Designing a nanobody against a DinB family protein from Lysobacter

Target sequence: MQQSIAALIAALAQFPQHLRTHYATIPPARARFRPATWDGCPSEHFDPLEQLWHVRDIERDGYHVRFRRTLEEDAPVLADIDSYALAASKGERGTAEQALDEFADARAHTVGMLSALTAEQLDRPAQFEGYGPITVRGLMHLLCSHDHQHLSGLQWLAAKGQE

Starting nanobody sequence: EVQLVESGGGLVQPGGSLRLSCVGSGRSISLYTVGWYRQAPGQEPEFLARIFRDGSLNYADSVKGRFTISRDLAKSTVYLQMDYLKPEDTAVYYCNATPGPDAPKAWGQGTQVTVSS

In silico complex, binder last:
Amino acid sequence: MQQSIAALIAALAQFPQHLRTHYATIPPARARFRPATWDGCPSEHFDPLEQLWHVRDIERDGYHVRFRRTLEEDAPVLADIDSYALAASKGERGTAEQALDEFADARAHTVGMLSALTAEQLDRPAQFEGYGPITVRGLMHLLCSHDHQHLSGLQWLAAKGQE
Amino acid sequence: EVQLVESGGGLVQPGGSLRLSCVGSGRSISLYTVGWYRQAPGQEPEFLARIFRDGSLNYADSVKGRFTISRDLAKSTVYLQMDYLKPEDTAVYYCNATPGPDAPKAWGQGTQVTVSS
Repeated sequence: MQQSIAALIAALAQFPQHLRTHYATIPPARARFRPATWDGCPSEHFDPLEQLWHVRDIERDGYHVRFRRTLEEDAPVLADIDSYALAASKGERGTAEQALDEFADARAHTVGMLSALTAEQLDRPAQFEGYGPITVRGLMHLLCSHDHQHLSGLQWLAAKGQE
Repeated sequence: EVQLVESGGGLVQPGGSLRLSCVGSGRSISLYTVGWYRQAPGQEPEFLARIFRDGSLNYADSVKGRFTISRDLAKSTVYLQMDYLKPEDTAVYYCNATPGPDAPKAWGQGTQVTVSS
């Protein structure tokens, strides 16, 4: 593993447990809680269950594809994803436990792949529609940022549901 | 959330020029990456040009050299200058805005461009 990204990989590897721990603070009866207003929400207007499935979907449909293409192709143009359109395209979803398990499995694949990368591979470039010019290393930072955006959304929902 | 309105479309002869405007309201356009797209009847939407929050630009290969994206933050407006227009450029032109990757996109209603002799 490249020493320059070791802390970032550790954060990515720990995130499934952080997500699970914070989701567990929400009573099951509030899994589909939607507040009357969304002012101050740090993420999309997703209920707690939708937050979990979204993070899993972006991992598999977004970042697995983005990492693979950037590593295998020469400076690819990576598609952005409209989060509400992605969620709508999935139809009925399973349980929170299923979402958490699928996300943990998808993230383990990501961490395993990233841990094997060389310095040269980390600097491979792409053009990311929703962001601009980026490298594999840059995609890792964006993924970490996306993780914490949705964790914050989940925490916001937990607090809002107690009001 | 930002609301977008396109304008500047119309009928133009081949070889002519048009400038499209995408006016944002509700929030500063500077907070968003703004893109131009077009869609002809029965076809998939096509990306044309994009201006990122930091002002950097990105163009589709199909329009490089003919189309120019720019913005005026004081007017909360993003422009698409279209030169050397061809009948194949006939479509409804849309702008969108997004605060970042994997986020929802705000879309305008579209403006018709028709290139015909």

The site combined strand residues F128, Y131 and G132, helix residues I58, R66 and Y84, and acidic loop residues E44, D80 and E129. The binder's CDR2 lay against target E129, Y131 and G132, while its CDR3 reached the rest. Numbering is sequential along each chain, not an antibody scheme. All structures and binding effects were predicted rather than measured, and may be mistaken.

Mutant 1. The F52→S/D102→Y mutant was predicted to leave the starting binder far less able to bind. Binder F52 had rested on target Y131 and G132, while D102 had touched target I58 and formed a salt bridge with R66. No reliable pose emerged, so the loss of an aromatic surface and a charge pair was only a plausible explanation. The starting design was kept.

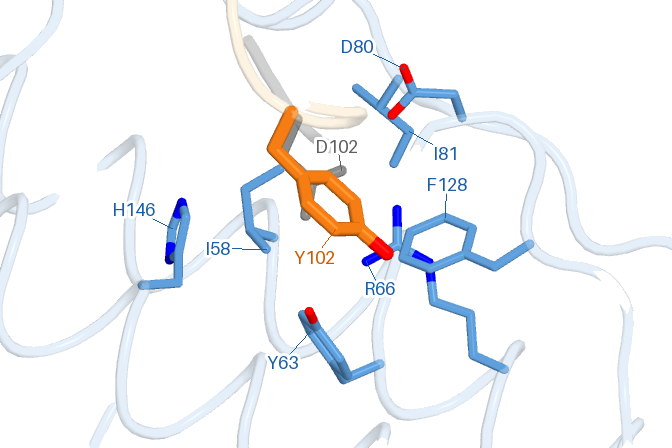
D102→Y laid onto the earlier pose near target I58, R66 and D80, with the old side chain gray, the new one orange and target residues blue. In every panel, a dashed line is a polar contact in that particular model; the text follows the consensus of the predictions, so the two can differ.

Mutant 2. Modelled with the target, P99→L/P104→H seemed a stronger binder. P99 had lacked a stable partner, whereas leucine reached target S43. H104 kept proline's contact with target Y84 and added hydrogen bonds to D82 and, through the backbone, to E44 and S83. Proline cannot donate hydrogen bonds, so histidine may have suited this polar patch better, although either replacement could have mattered. This became the best design so far.

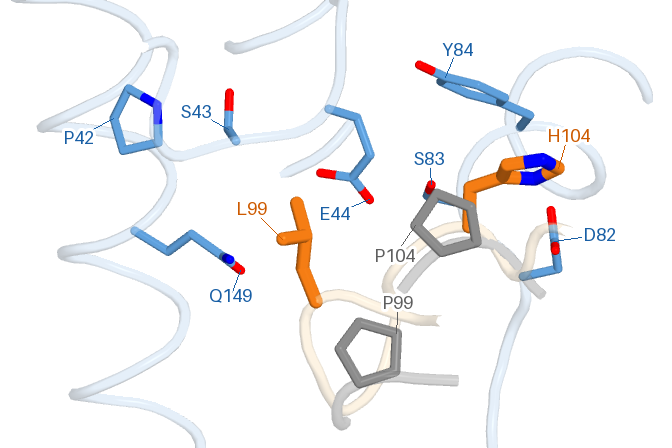
P99→L/P104→H beside target S43, E44, D82, S83 and Y84.

Mutant 3. When R50→K/F52→L was applied, predicted binding went down. K50 preserved a hydrogen bond to the backbone of target G130 and leaned on Y131 instead of G130, but L52 lost phenylalanine's hold on target Y131. In this setting the smaller side chain may have fallen short of the ring. The pair was dropped.

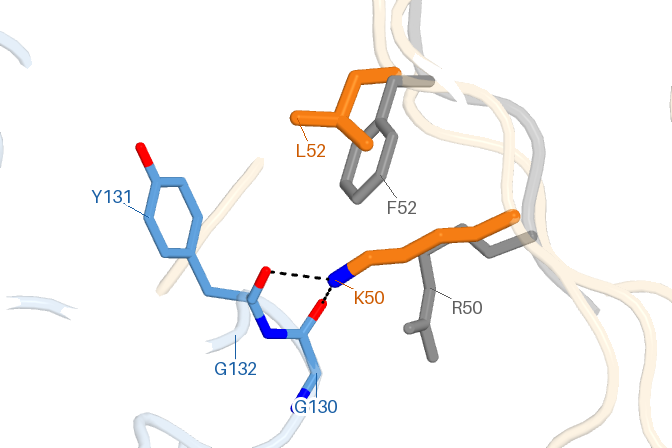
R50→K/F52→L beside target G130, Y131 and G132.

Mutant 4. The P101→I/D102→G mutant was expected to bind far less well than the best design so far. P101 had nestled against target F128 and Y131, and D102 had paired with target R66. The mutant could not be placed with confidence. Removing proline and introducing glycine probably loosened the loop, besides deleting its negative charge. Neither replacement was kept.

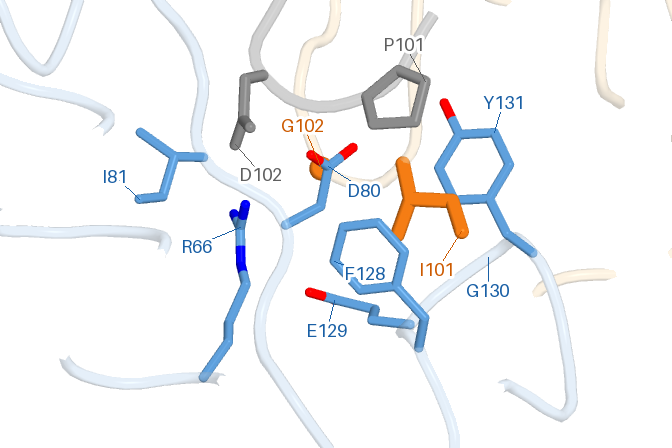
P101→I/D102→G laid onto the earlier pose near target R66, D80, F128 and Y131.

Mutant 5. In the model, L99→F/P101→G appeared a much weaker binder and was discarded. L99 had touched target S43, and P101 the rings of target F128 and Y131. With no dependable pose, the cause was uncertain: glycine offered those rings no side chain, and phenylalanine may have been too bulky.

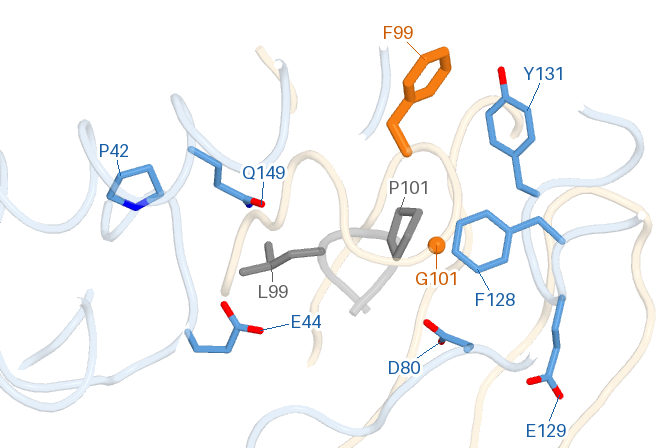
L99→F/P101→G near target P42, E44, F128 and Y131.

Mutant 6. With L99→P/K105→R, computed binding fell. R105 reproduced lysine's salt bridge to target D80 and backbone hydrogen bond to D82. Restoring P99, however, removed the contact with target S43, and binder H104 no longer rested on target D82. That pointed toward the reversion without isolating it. The design from mutant 2 stayed.

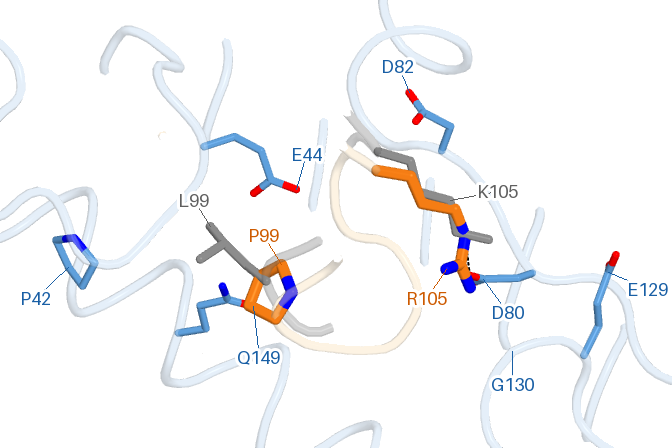
L99→P/K105→R near target P42, E44, D80 and D82.

Mutant 7. The T33→N/R50→K/K105→L mutant was predicted to be far better able to bind. Binder position 33 had no steady partner before or after. The hydrogen bond from position 50 moved from the backbone of target G130 to Y131, and lysine lay against both. L105 exchanged a salt bridge with target D80 for packing against E44. Elsewhere, binder R27 paired with target D39, and binder F47 met target E129. The benefit may have come from this wider rearrangement, and all three replacements were carried forward.

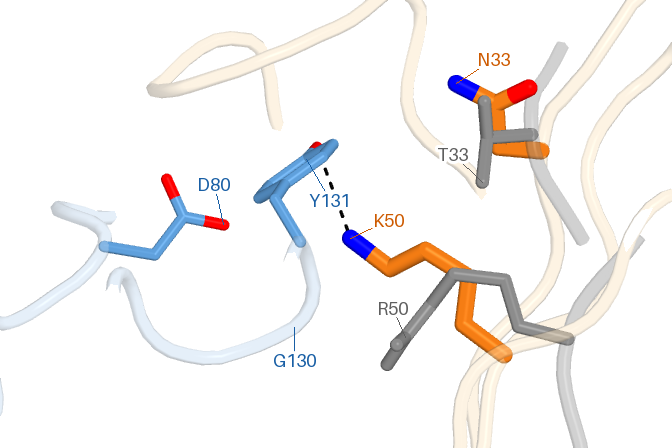
T33→N/R50→K near target D80, G130 and Y131.

Mutant 8. Modelled in the complex, T98→E/L105→T seemed a far weaker binder. E98 hydrogen-bonded to target Y131, which threonine had only grazed, but T105 lost leucine's contact with target E44, and binder R27 parted from target D39. Extra negative charge may also have been unwelcome at so acidic a site. Both replacements were dropped.

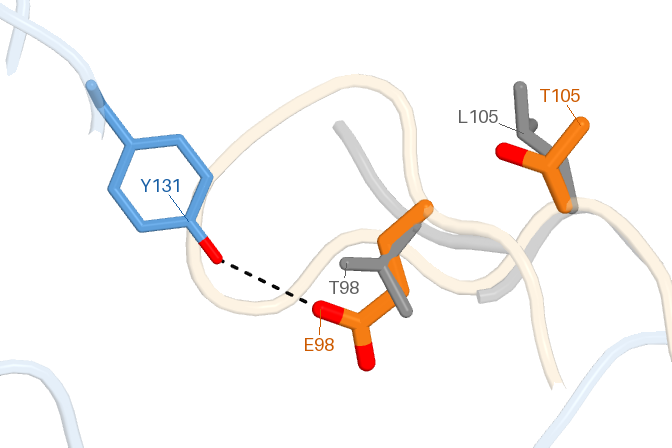
T98→E/L105→T with target Y131, the old binder laid onto the new pose.

Mutant 9. When F52→H/P101→V was applied, predicted binding dropped sharply. H52 merely brushed target G130, where phenylalanine had rested on Y131. V101 retained target F128 and Y131 but lost L142, and binder K50 also let go of target Y131. A poorer fit around this hydrophobic patch was a likely cause. The design from mutant 7 remained.

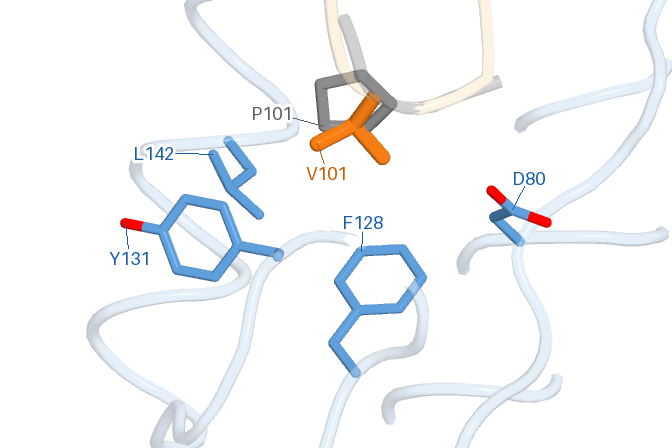
P101→V among target D80, F128, Y131 and L142.

Mutant 10. The F52→L/A103→S mutant was expected to bind about as well as the best design so far. This time leucine kept the contact with target Y131, and binder N58 gained hydrogen bonds to the backbone of target G130 and G132. S103 replaced alanine's packing against target E44 with hydrogen bonds to E44 and Q149. Losses perhaps offset these gains: binder D102 gave up a backbone bond to target S83, and binder L105 left target E44. The pair was not adopted.

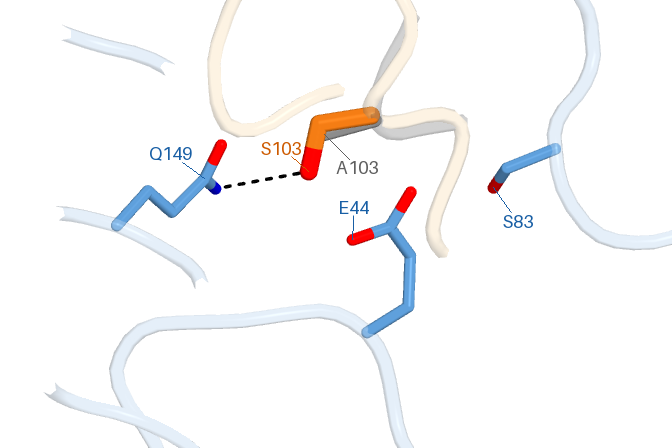
A103→S beside target E44, S83 and Q149.

Mutant 11. As modelled, T98→S/A103→S seemed no different as a binder and was set aside. Like threonine, S98 only skimmed target Y131. S103 again bonded to target E44 and Q149, and again the backbone bond between binder D102 and target S83 vanished, suggesting an even exchange of polar contacts.

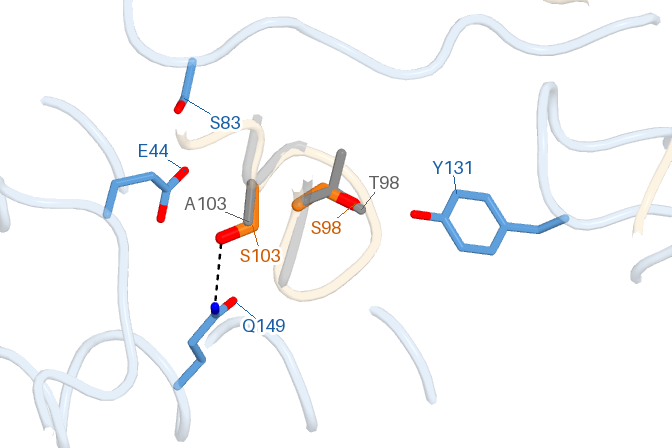
T98→S/A103→S near target E44, S83, Y131 and Q149.

Mutant 12. With R27→Y/P101→L/A103→N, computed binding fell steeply, and the binder took a different pose. Y27 lost the salt bridge to target D39. L101 still met target F128, but touched R66, D80 and I81 instead of Y131 and L142. N103 abandoned target E44 for glancing contacts. The larger CDR3 side chains possibly did not fit the earlier arrangement, and nothing was carried forward.

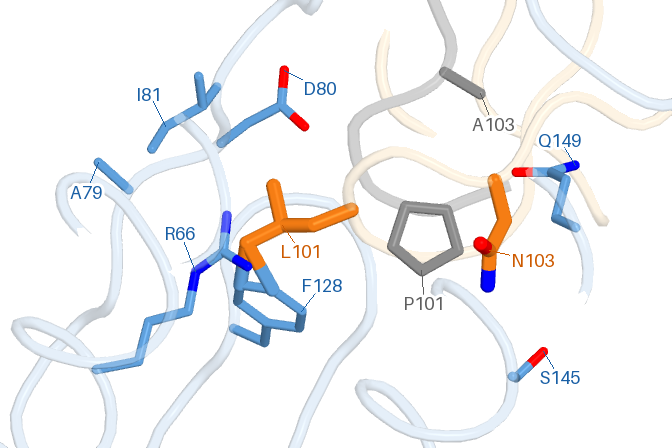
P101→L/A103→N near target R66, D80, I81, F128 and Q149.

Mutant 13. The F52→L/T98→S mutant was predicted to be better able to bind, and became the best design so far. As before, position 52 lay against target Y131 and position 98 grazed it, so their own contacts did not explain the gain. Binder N58 bonded to the backbone of target G130 and G132, as in mutant 10, but now binder D102 kept its bond to target S83. Leucine may have helped indirectly, by letting CDR2 settle closer.

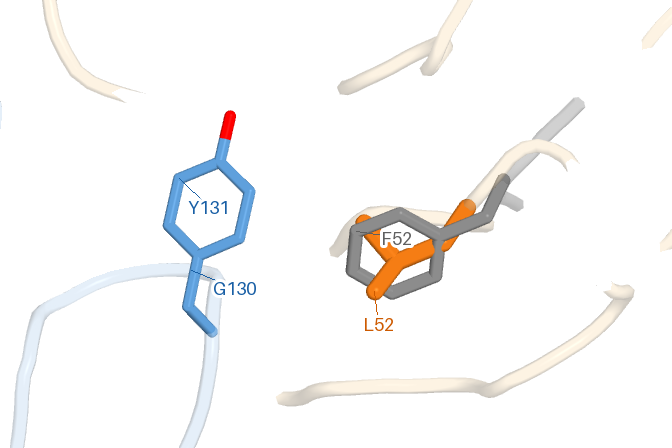
F52→L beside target G130 and Y131.

Mutant 14. Modelled with the target, L99→G/G100→A appeared a much weaker binder. G99 lost leucine's contact with target S43, while A100 kept the backbone hydrogen bond to target Y131. The pose shifted, separating binder R27 and F47 from target D39 and E129 respectively. Moving the glycine may have changed the loop's preferred shape. The pair was dropped.

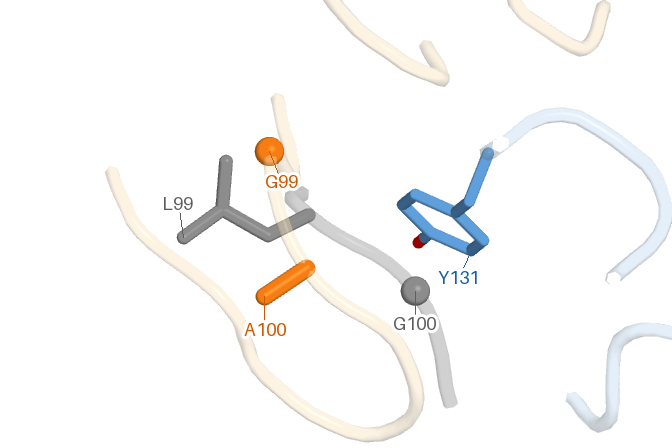
L99→G/G100→A with target Y131, the old binder laid onto the new pose.

Mutant 15. When K50→R/D102→E/L105→M was applied, predicted binding went far down. R50 lacked the salt bridge that lysine by then made with target D80. E102 still paired with target R66 but lost hydrogen bonds to I81 and S83, and position 105 moved from target H45 to P42 and S43. Since every charge was conserved, side-chain length and shape probably mattered. These replacements were not kept.

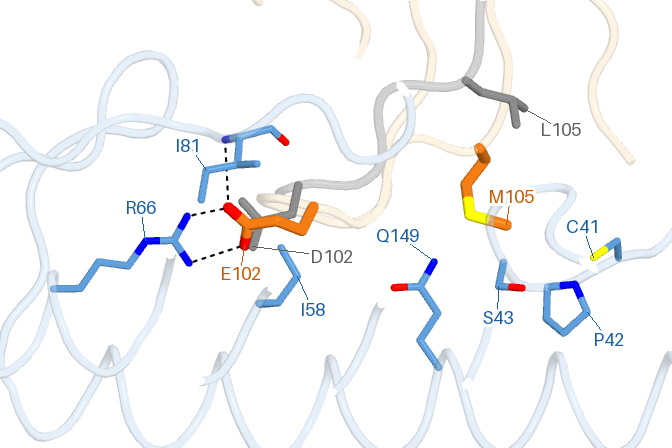
D102→E/L105→M near target P42, S43, I58, R66 and I81.

The best design overall was mutant 13, carrying T33→N/R50→K/F52→L/T98→S/P99→L/P104→H/K105→L, and it was predicted to bind far better than the start.

Final sequence: EVQLVESGGGLVQPGGSLRLSCVGSGRSISLYNVGWYRQAPGQEPEFLAKILRDGSLNYADSVKGRFTISRDLAKSTVYLQMDYLKPEDTAVYYCNASLGPDAHLAWGQGTQVTVSS

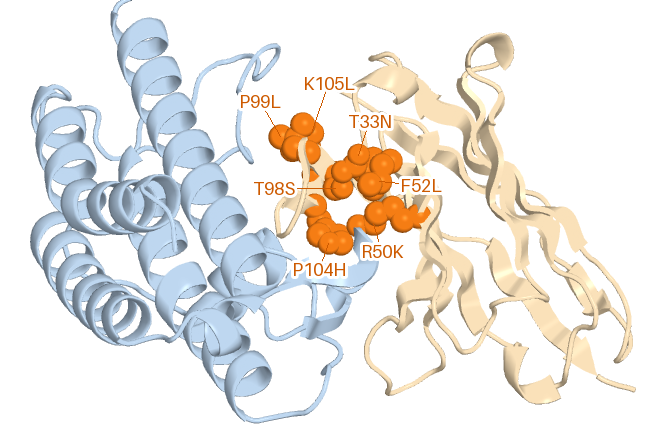
The final complex, with the target pale blue, the binder pale orange and side chains that differ from the start as orange spheres.

The predictions favored a CDR3 with a compact proline at 101 against target F128, Y131 and L142, and a short acid at 102 pairing with target R66. Around these, they favored leucine at 99 against target S43, glycine at 100, a hydrogen-bonding histidine at 104 near target D80 and D82, and leucine at 105. Positions 98 and 103 tolerated small side chains. Outside CDR3, the preferred binder offered R27 to target D39, K50 to target D80 and Y131, a hydrophobic residue at 52 to target Y131, and N58 to the neighboring target backbone.

The predictions disfavored every mutant that replaced binder P101 or D102, removed L99, or put a polar residue at 52. Because replacements always came in groups, these preferences were inferences, and context mattered: K50 and L52 lowered predicted binding when first tried together, yet both belonged to the final design.